The target is a STAS/SEC14 domain-containing protein from Hymenobacteraceae.

Target sequence: MLAQEQSTVLQFGQASLRLVYDAKNGWIYGDWIGVHSLNSIQKGMNTLLEWIQQTGASKYLSDNTNIVGGWNTANEWLADVWTPLAVDAGMRYVAHVLAPGIFGQMSMEALEPQINNMVTLQLFDSIEDAQHWLSEQ

Starting antibody Fv, with its heavy (H:) and light (L:) chains each numbered sequentially: VH: DVQLQQSGAELVRPGASVKLSCKASGYTITDSIVHWVKQTPVHGLEWIGAILVRFDHTAYSQKFKGKATKTADKSSSTAYMELRSLTSEDSAVYYCTIIESGSDYMQYWGQGTLVTVSS VL: DIVMTQSPKSMSMSVGERVTLSCKASENVRNLLSWYQQKPEQSPKLLIYGASNRATGVPDRFTGSGSATDFTLTLSSVQAEDLADYYCGQFIRLPVTFGAGTKLELK

Modelled complex:
């Protein structure tokens, strides 16, 4: 039913998430900006889950280029609750553009082994490489 | 009000091991990264490695792989670093320091632990 | 690894003089650069984070500026208690790397 381009911005004080359904490429793009809490991550990821359900997209492009700090407080929930629900909704491939900054990088490195058996996850230093890889899946 | 209290100075022989501690007060380290930094006059400040405490996820500088092992005890808010097979090159002041969840800089530093390796 | 180059290596100053310290990164570190002060027999103390933000309790005579690869720490009027070693460090990616430091001494 959602075959058209769609975009929204979720605002969490100074932090935000921009979600874009890229109908041409057939993926959902998430642009995470600023310092996120467990609460903001849960709200953003649950909106992403709704979009996966509505679009049938199996591909997610996670852009952390503009995130600040880490999100390791969310890793347990992401691995144990969110990722299984997203897989059930049809998600298969995640391209993740790594945050600048140490805390974000270590947060993703800690998360990756917990979800690697459920989705095909690849980490990138650039959005261009991530887009290229994701288009081949 | 956040303090990192490090263990006392160590005088050790070559080939021995030493385990340094870093206890946080006024702060819970579970959702932080604890870093260890070596300081010598010759090399200045050198990053040894880090531990993301909640998941026991570690990273090490290539130079210190095999030399240092980091652990943490969440319940006591204490981080540890073991240095093994000590040589005179390991004589240094060792700092623990913390990067908080919402930041990307070392905000809190311990007072340092002097390790002297002599025969 | 990102190389952090500080200059000068040392500087002798009189109280009240203006001091400018340089830190250059071998790669773009955006604003993920911090400045630390270390007095004799003390641990490093955070002065500036995010290139230009003063840490709590740091006097406003300390000013950080710059972005990407070129950074400066400026002391508008040096006080006796400011005599220390000053280090920059980048936090954009592992391994964390620091400059070799600048020693600020009294003339």
């Amino acid at each position: 039913m959602l075959a058209q381009e769609q975009s929204t911005v979720l605002q969490f004080g100074q932090a935000s998430l921009r979600l874009v359904y890229d109908a041409k490429n057939g993926w959902i793009y998430g642009d995470w900006i600023g310092v996120h809490s467990l609460n903001s991550i849960q709200k953003g990821m649950n909106t992403l889950l709704e979009w996966i359900q509505q679009t049938g997209a199996s591909k997610y492009l996670s852009d952390n280029t503009n995130i600040v700090g880490g999100w390791n407080t969310a890793n347990e929930w992401l691995a144990d609750v969110w990722t299984p629900l997203a897989v059930d909704a049809g998600m298969r491939y995640v391209a993740h553009v790594l945050a600048p900054g140490i805390f974000g990088q270590m947060s993703m490195e800690a998360l990756e082994p917990q979800i690697n058996n459920m989705v095909t996850l690849q980490l990138f230093d650039s959005i261009e490489d991530a887009q290229h890889w994701l288009s081949e899946q | 009000d956040v303090q990192l209290q490090q263990s006392g100075a160590e005088l050790v022989r070559p080939g021995a091991s030493v385990k340094l501690s870093c206890k946080a007060s006024g702060y819970t380290i579970t959702d932080s990264i604890v870093h260890w930094v070596k300081q010598t006059p010759v090399h200045g400040l050198e990053w040894i490695g880090a531990i993301l405490v909640r998941f026991d996820h570690t990273a090490y500088s290539q130079k210190f792989k095999g030399k240092a092992t980091k652990t943490a005890d969440k319940s006591s808010s204490t981080a540890y670093m073991e240095l093994r097979s000590l040589t005179s090159e390991d004589s240094a002041v060792y700092y623990c320091t913390i990067i908080e969840s919402g930041s990307d800089y070392m905000q809190y530093w311990g007072q340092g632990t002097l390790v002297t390796v002599s025969s | 690894d990102i190389v952090m180059t500080q200059s000068p290596k040392s500087m002798s100053m009189s109280v009240g003089e203006r001091v400018t310290l340089s830190c250059k990164a071998s790669e773009n570190v955006r604003n993920l650069l911090s400045w630390y002060q270390q007095k004799p027999e003390q641990s490093p103390k955070l002065l500036i984070y995010g290139a230009s933000n003063r840490a709590t309790g740091v006097p406003d005579r300390f000013t950080g500026s710059g972005s990407a690869t070129d950074f400066t720490l400026t002391l508008s009027s040096v006080q006796a208690e400011d005599l220390a070693d000053y280090y920059c460090g980048q936090f954009i990616r592992l391994p964390v790397t620091f400059g070799a430091g600048t020693k600020l001494e009294l003339k």

All structures and binding changes here come from computational prediction, not from laboratory measurement.

Following L:p.Arg30Tyr/L:p.Phe91Tyr, the binder is predicted to bind less tightly than the starting design, which remains the template for further mutation. In that design, L:Arg30 of CDR-L1 hydrogen-bonds to the backbone of target Thr65 and rests against Pro100, while L:Phe91 of CDR-L3 meets target Ile102 through both packing and a backbone hydrogen bond. Tyrosine may be a poor replacement for arginine's long, flexible reach, or its hydroxyl may be unwelcome beside Ile102. The variant cannot be placed reliably, and neither mutation can be singled out.

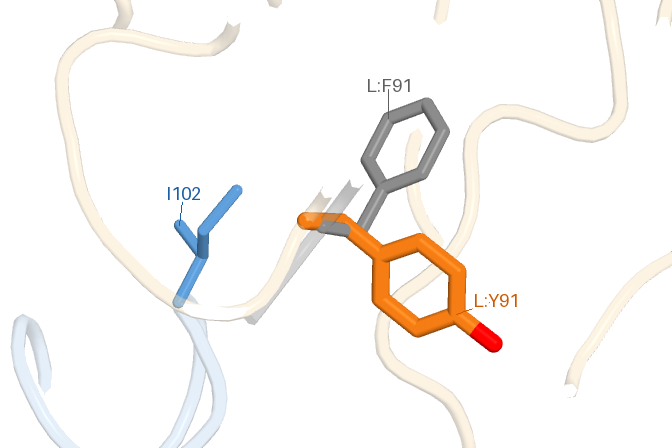
L:p.Phe91Tyr beside target Ile102, with the old side chain in gray, the new one in orange and the target in blue. Here and below, any dashes link polar atoms that lie close in one sampled model; the text goes by what most predictions agree on, which may be fewer bonds.

With L:p.Arg93Pro in place, predicted binding falls sharply, and the template stays. This CDR-L3 arginine only grazes target Ile102 and Gln105, and the variant has no dependable pose. Proline removes a positive charge and a backbone NH while constraining the loop, which could disturb the neighboring binder residues that hydrogen-bond to the target.

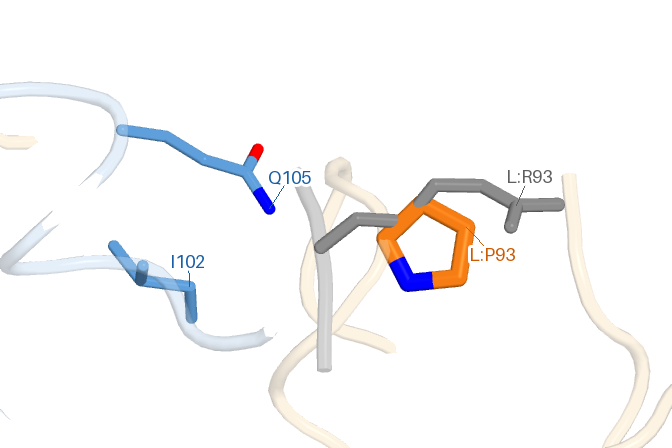
L:p.Arg93Pro laid onto the earlier design's pose, with target Ile102 and Gln105.

With H:p.Glu100Trp/L:p.Ile92Ser, the modelled hold on the target loosens, so the pair is dropped. H:Glu100 in CDR-H3 scarcely reaches target Phe103, whereas L:Ile92 lies against Pro100 and uses its backbone to bond with Gly101 and Gln105. Serine offers less nonpolar surface, and tryptophan demands more room. Either could matter, but the new binding geometry is too uncertain to tell.

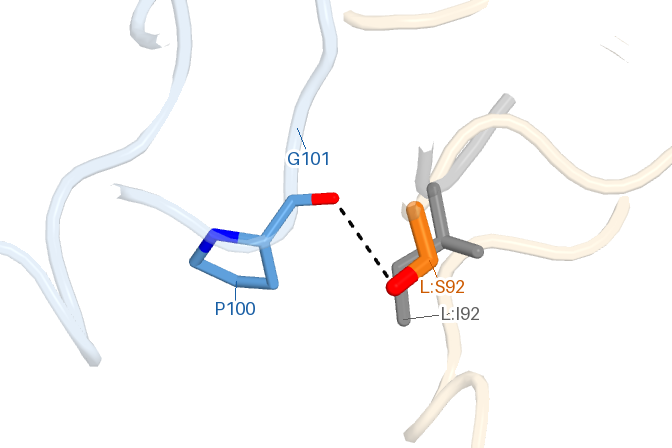
L:p.Ile92Ser with target Pro100 and Gly101.

The predicted effect of L:p.Arg93Phe is strongly detrimental, and the template is kept. Again the slight contacts with target Ile102 and Gln105 give way to an unresolved pose. Phenylalanine retains the backbone NH, so proline's special geometry cannot explain both results. The shared loss of a flexible, positively charged side chain is the simpler inference.

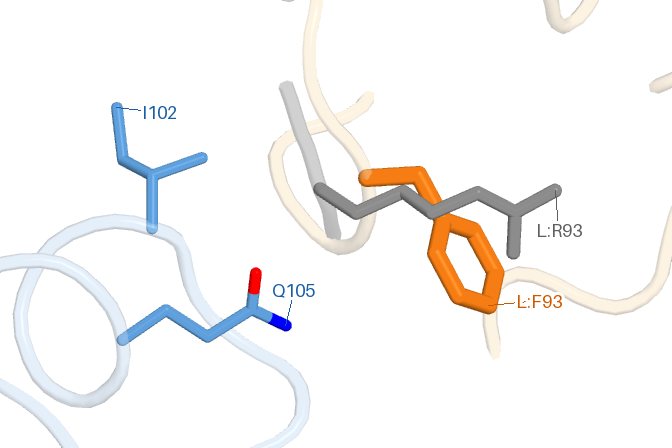
L:p.Arg93Phe with target Ile102 and Gln105.

The H:p.Asp31Tyr/H:p.Ala50Lys double substitution greatly reduces predicted affinity and is discarded. H:Asp31 in CDR-H1 sits against target Thr73, and H:Ala50 in CDR-H2 against Met106. A long, charged lysine is plausibly hard to accommodate where a methyl group meets methionine. With no trustworthy pose, however, the bulky tyrosine remains a suspect too.

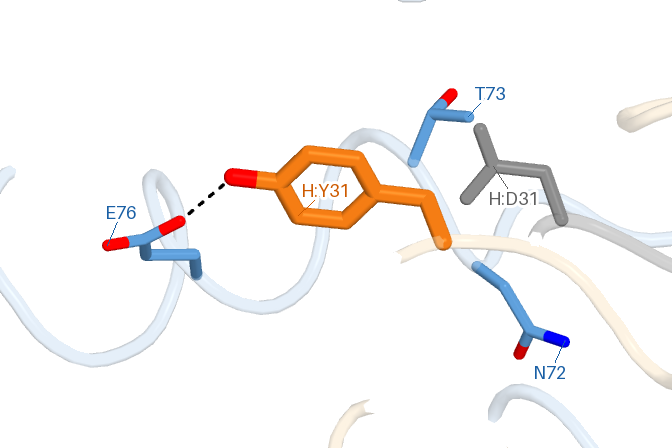
H:p.Asp31Tyr with target Asn72, Thr73 and Glu76.

Carrying H:p.Gly102Glu/L:p.Leu32Phe, the binder is predicted to bind more readily and becomes the new template. In CDR-L1, L:Leu32 packs against target Pro100, and the phenylalanine extends that contact to Gly101. A flat ring suits the surface that proline and glycine present. In CDR-H3, H:Gly102 brushes target Val35, Val68 and Gly69, while the glutamate brushes only Gly69. Elsewhere, H:Asp31 leaves Thr73 and H:Asp104 loses its bond to the Gly69 backbone. The ring offers the more visible explanation, though neither mutation is tested alone.

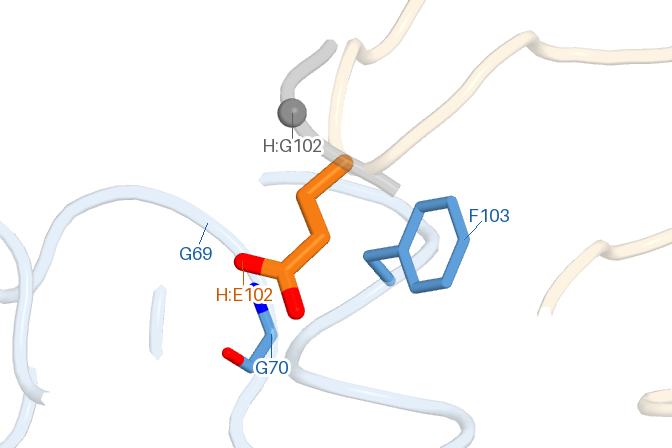
H:p.Gly102Glu with target Gly69, Gly70 and Phe103, the old binder laid onto the new pose.

Following H:p.Leu52Asp, the binder is expected to bind more tightly, and the mutation joins the template. The CDR-H2 leucine packs against target Asn72 and Met106, both of which the aspartate only skims. Around it, H:His35 gains contact with target Ile102, H:Ala59 with Met106, and H:Phe55 with Thr73 in place of Glu76. Hydrogen bonds from H:Asp104 to Phe103 and from L:Ile92 to Gln105 disappear. A shorter, polar residue may suit the neighborhood of Asn72 and let the heavy chain settle differently against the target's helices.

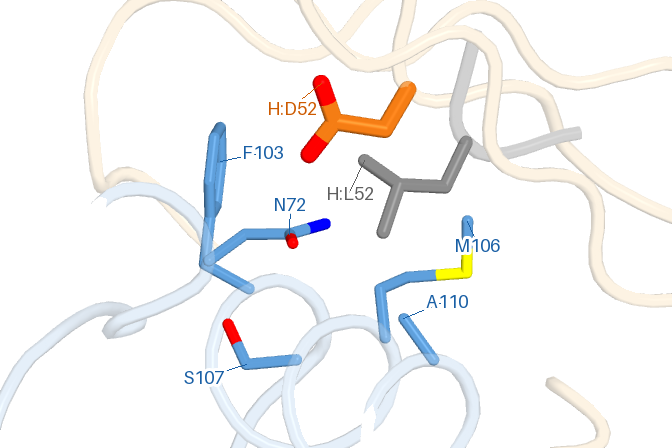
H:p.Leu52Asp with target Asn72, Phe103, Met106, Ser107 and Ala110.

With H:p.Ile99Ser in place, computed binding rises, and this mutation is also carried forward. The CDR-H3 isoleucine touches target Ile102 and Phe103, while serine keeps only Phe103. Meanwhile, H:Asp104 recovers its hydrogen bond to the Phe103 backbone. Removing a branched side chain may give the loop room to position that aspartate, a trade that appears to be worth some hydrophobic contact.

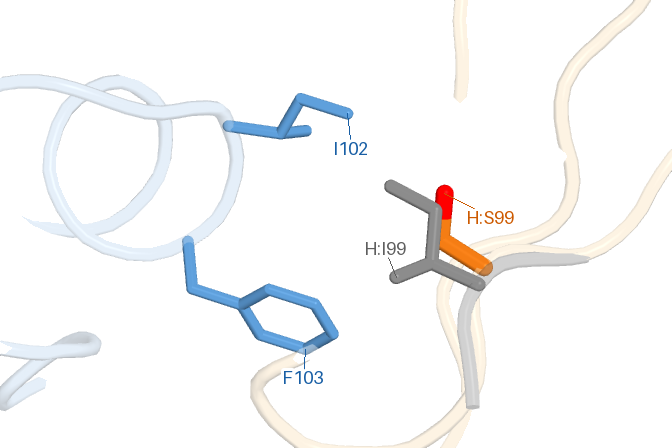
H:p.Ile99Ser with target Ile102 and Phe103.

With H:p.Phe55His, the predicted hold on the target is essentially unchanged, and the template keeps phenylalanine. Both rings lie against target Asn72 and Thr73 from CDR-H2, although the variant lacks a hydrogen bond from H:Glu102 to the Gly70 backbone. This polar patch seems to accept a ring without needing it to be strongly hydrophobic.

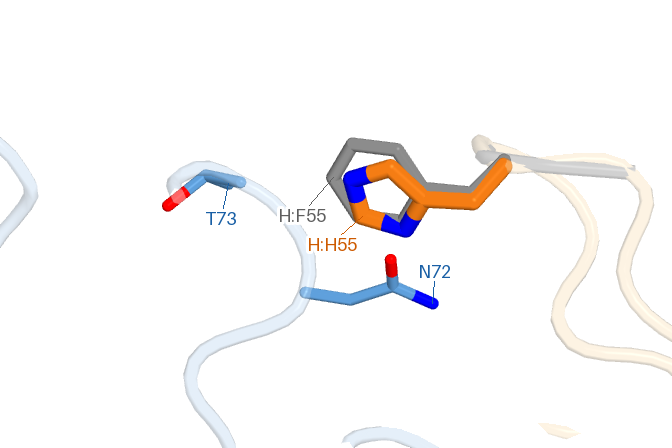
H:p.Phe55His with target Asn72 and Thr73.

The modelled effect of L:p.Arg93Lys is neutral, so arginine stays. In the current template, L:Arg93 forms a salt bridge with target Asp125, and lysine preserves it. Set beside the proline and phenylalanine results, this suggests that a positive charge on a long side chain is what matters, although the bridge is not seen in the starting pose.

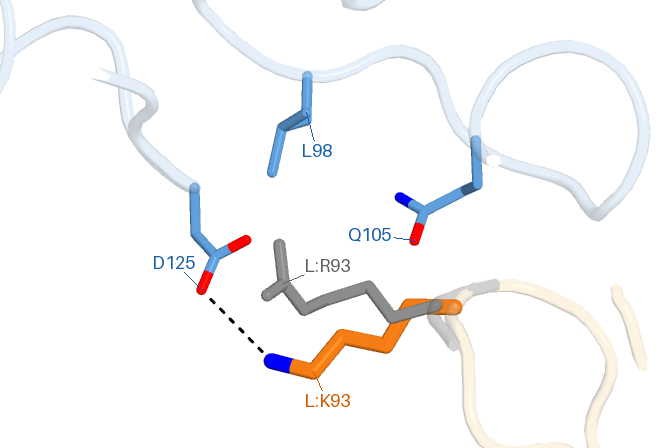
L:p.Arg93Lys with target Leu98, Gln105 and Asp125.

The H:p.Ile33Val/H:p.Asp104Pro combination sharply reduces predicted affinity and is not retained. H:Ile33 in CDR-H1 spans target Ile102, Phe103 and Met106, but the shorter valine reaches only Phe103. H:Asp104 lies against Gly101 and hydrogen-bonds to the backbone of Ile102 and Phe103, where a carboxylate is well suited to the exposed NH groups at the start of a helix. Proline cannot do this and merely grazes Pro100. The light chain also loses packing at L:Arg30, L:Phe32 and L:Phe91. Both mutations remove central contacts, so their shares of the loss are unknown.

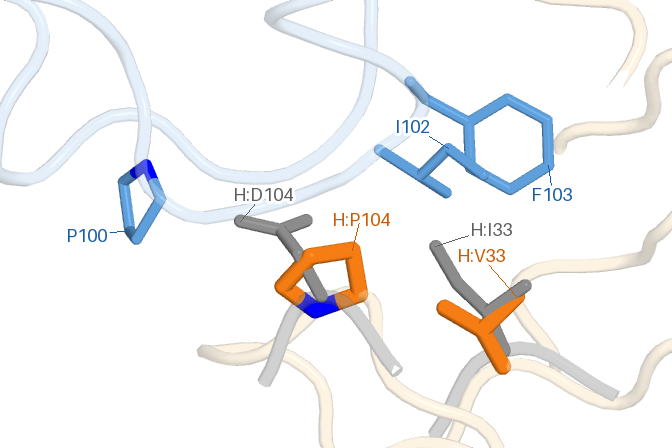
H:p.Ile33Val/H:p.Asp104Pro with target Pro100, Ile102 and Phe103, the old binder laid onto the new pose.

Bearing L:p.Phe91Leu, the binder is predicted to bind about as before, leaving the template unchanged. The ring's packing against target Ile102 is replaced by a backbone hydrogen bond to the same residue. In CDR-H3, H:Ser99 loses contact with Phe103, and H:Glu102 and H:Asp104 lose their bonds to Gly70 and Phe103. These losses do not explain a level result, but an aromatic ring appears dispensable here.

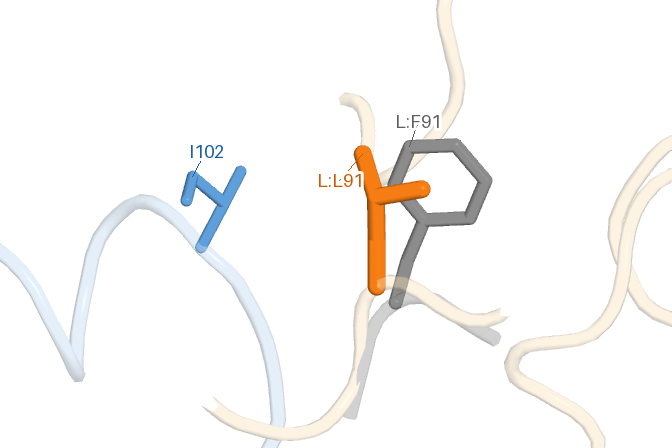
L:p.Phe91Leu with target Ile102.

Following L:p.Arg30Ser/L:p.Arg93Pro, the binder is expected to bind far less tightly, and the template stands. The mutations remove the arginine that reaches target Thr65 and Pro100 along with the one paired with Asp125, and no reliable pose emerges. Since L:p.Arg93Pro alone is already very damaging in the starting design, this trial says little about serine at L:30.

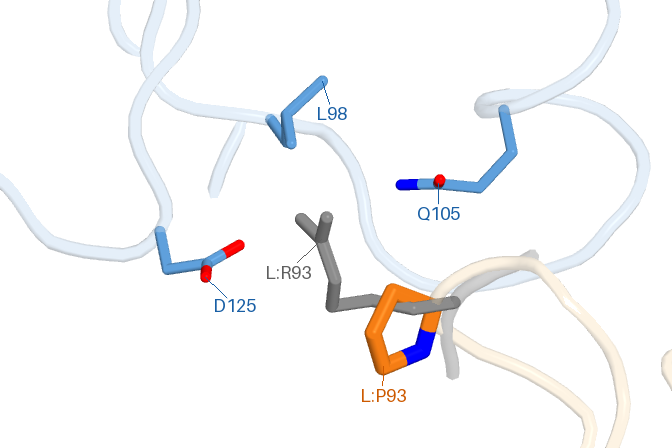
L:p.Arg93Pro laid onto the earlier design's pose, with target Leu98, Gln105 and Asp125.

With H:p.Thr58Val in place, predicted binding stays level, and threonine is kept. Either residue makes only glancing contact with target Glu109. Exchanging a hydroxyl for a methyl group preserves the branched shape, and this CDR-H2 position is probably too peripheral for the polarity to matter.

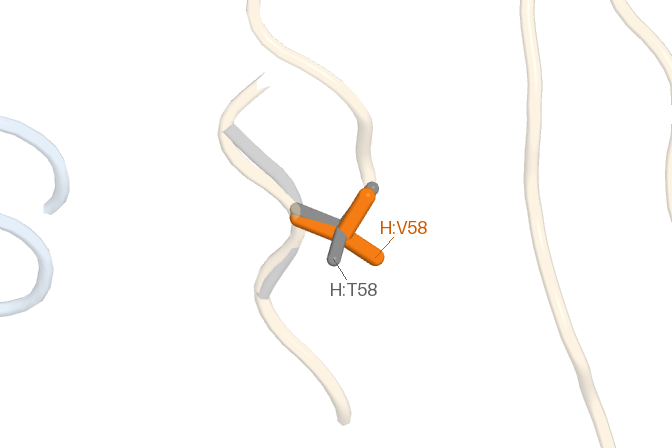
H:p.Thr58Val, with no target residue close enough to be drawn.

With H:p.His35Ser/H:p.Phe55His, the computed hold on the target tightens, and the pair enters the template. H:Ser35 in CDR-H1 largely gives up the histidine's contact with target Ile102. H:His55 keeps the ring against Asn72 and Thr73 and adds a hydrogen bond to the Thr73 backbone. In CDR-H3, H:Asp104 now packs against Ile102, and H:Glu102 against Val35 as its Gly70 bond disappears. H:Ser99 loses contact with Phe103, and L:Arg30 with Pro100. Because H:p.Phe55His alone is neutral on the same template, the gain seems to need the serine, by itself or in partnership, perhaps because it leaves more room around Ile102.

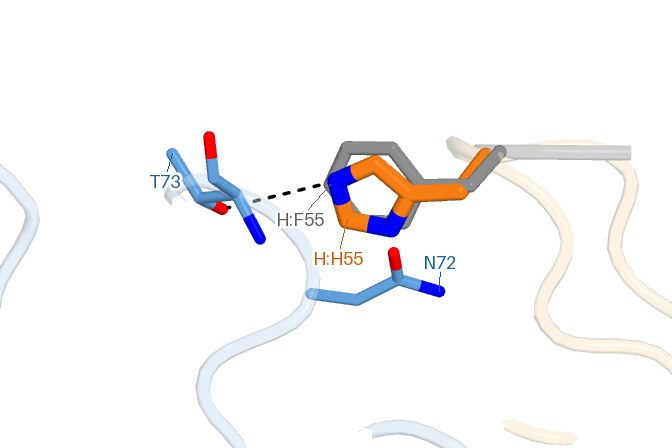
H:p.Phe55His with target Asn72 and Thr73.

The predicted effect of H:p.His55Tyr/L:p.Ile92Ser is detrimental, and both mutations are left behind. Tyrosine reproduces the histidine's contacts with target Asn72 and Thr73, including the hydrogen bond. L:Ser92 keeps the backbone bond to Gly101 and gains one to Gln105, but no longer packs against Pro100. Lost nonpolar contact is the likelier cause and fits the earlier pair containing this serine, though neither trial isolates it.

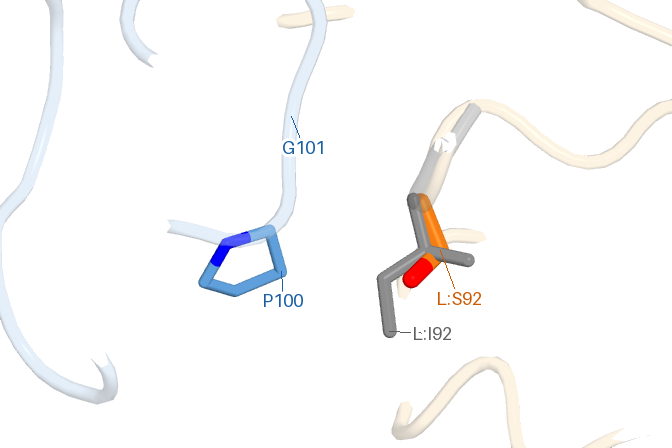
L:p.Ile92Ser with target Pro100 and Gly101.

The H:p.Ile51Gln/L:p.Arg93His substitutions greatly reduce predicted affinity, so the template is retained. At H:51 in CDR-H2, both residues scarcely meet target Met106. L:Arg93 bonds to the Ala99 backbone and forms the salt bridge with Asp125. The shorter, mostly neutral histidine touches Asp125 without that bridge and bonds to Gln105 instead. This agrees with a need for positive charge at L:93, though the glutamine could also unsettle its own loop.

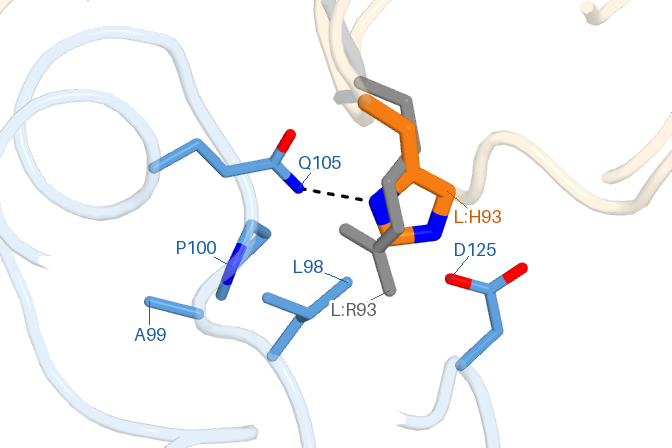
L:p.Arg93His with target Leu98, Ala99, Pro100, Gln105 and Asp125.

The best design overall carries H:p.His35Ser/H:p.Leu52Asp/H:p.Phe55His/H:p.Ile99Ser/H:p.Gly102Glu/L:p.Leu32Phe. It is predicted to bind far better than the starting design, with a confidently modelled interface.

Final sequence: VH: DVQLQQSGAELVRPGASVKLSCKASGYTITDSIVSWVKQTPVHGLEWIGAIDVRHDHTAYSQKFKGKATKTADKSSSTAYMELRSLTSEDSAVYYCTISESESDYMQYWGQGTLVTVSS VL: DIVMTQSPKSMSMSVGERVTLSCKASENVRNFLSWYQQKPEQSPKLLIYGASNRATGVPDRFTGSGSATDFTLTLSSVQAEDLADYYCGQFIRLPVTFGAGTKLELK

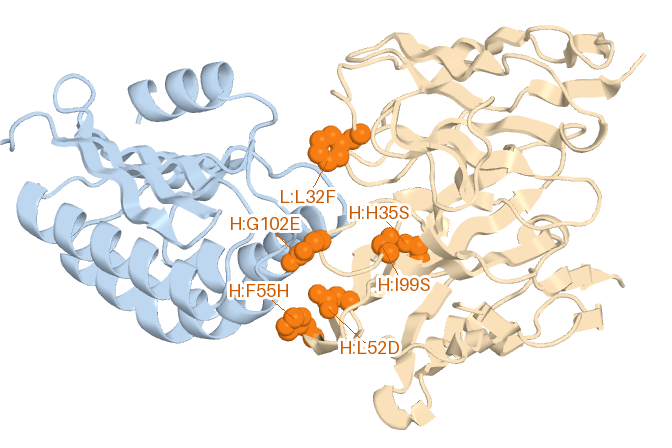
The whole final complex, with the target in pale blue, the binder in pale orange and the side chains that differ from the start as orange spheres.

The predictions favor a binder centered on the target's Pro100–Gly101 loop and the helix that follows it. Pro100 is best met by nonpolar side chains, here L:Phe32 and L:Ile92, with the backbone of L:Ile92 bonding to Gly101. The backbone of target Ile102 and Phe103 suits a short hydrogen-bond acceptor such as H:Asp104. The helix's hydrophobic face of Ile102, Phe103 and Met106 takes aliphatic partners: H:Ile33 spans it, L:Leu94 meets Ile102, and the small H:Ala50 and H:Ala59 meet Met106. Extra bulk is not automatically helpful, since the favored design has serines at H:35 and H:99.

Around this core, the predictions favor polar partners. In the final model, H:Asp52 hydrogen-bonds to target Asn72, the H:His55 ring to the Thr73 backbone, H:His57 to Glu109, and L:Arg30 to the Thr65 backbone. The clearest preference is for arginine or lysine at L:93, facing target Asp125, while leucine at L:91 and valine at H:58 are tolerated.

The predictions argue most directly against uncharged replacements at L:93. On the weaker evidence of paired mutations, they also discourage shrinking L:Ile92 or H:Ile33, putting proline at H:104, and introducing a long, charged side chain at H:50 beside target Met106.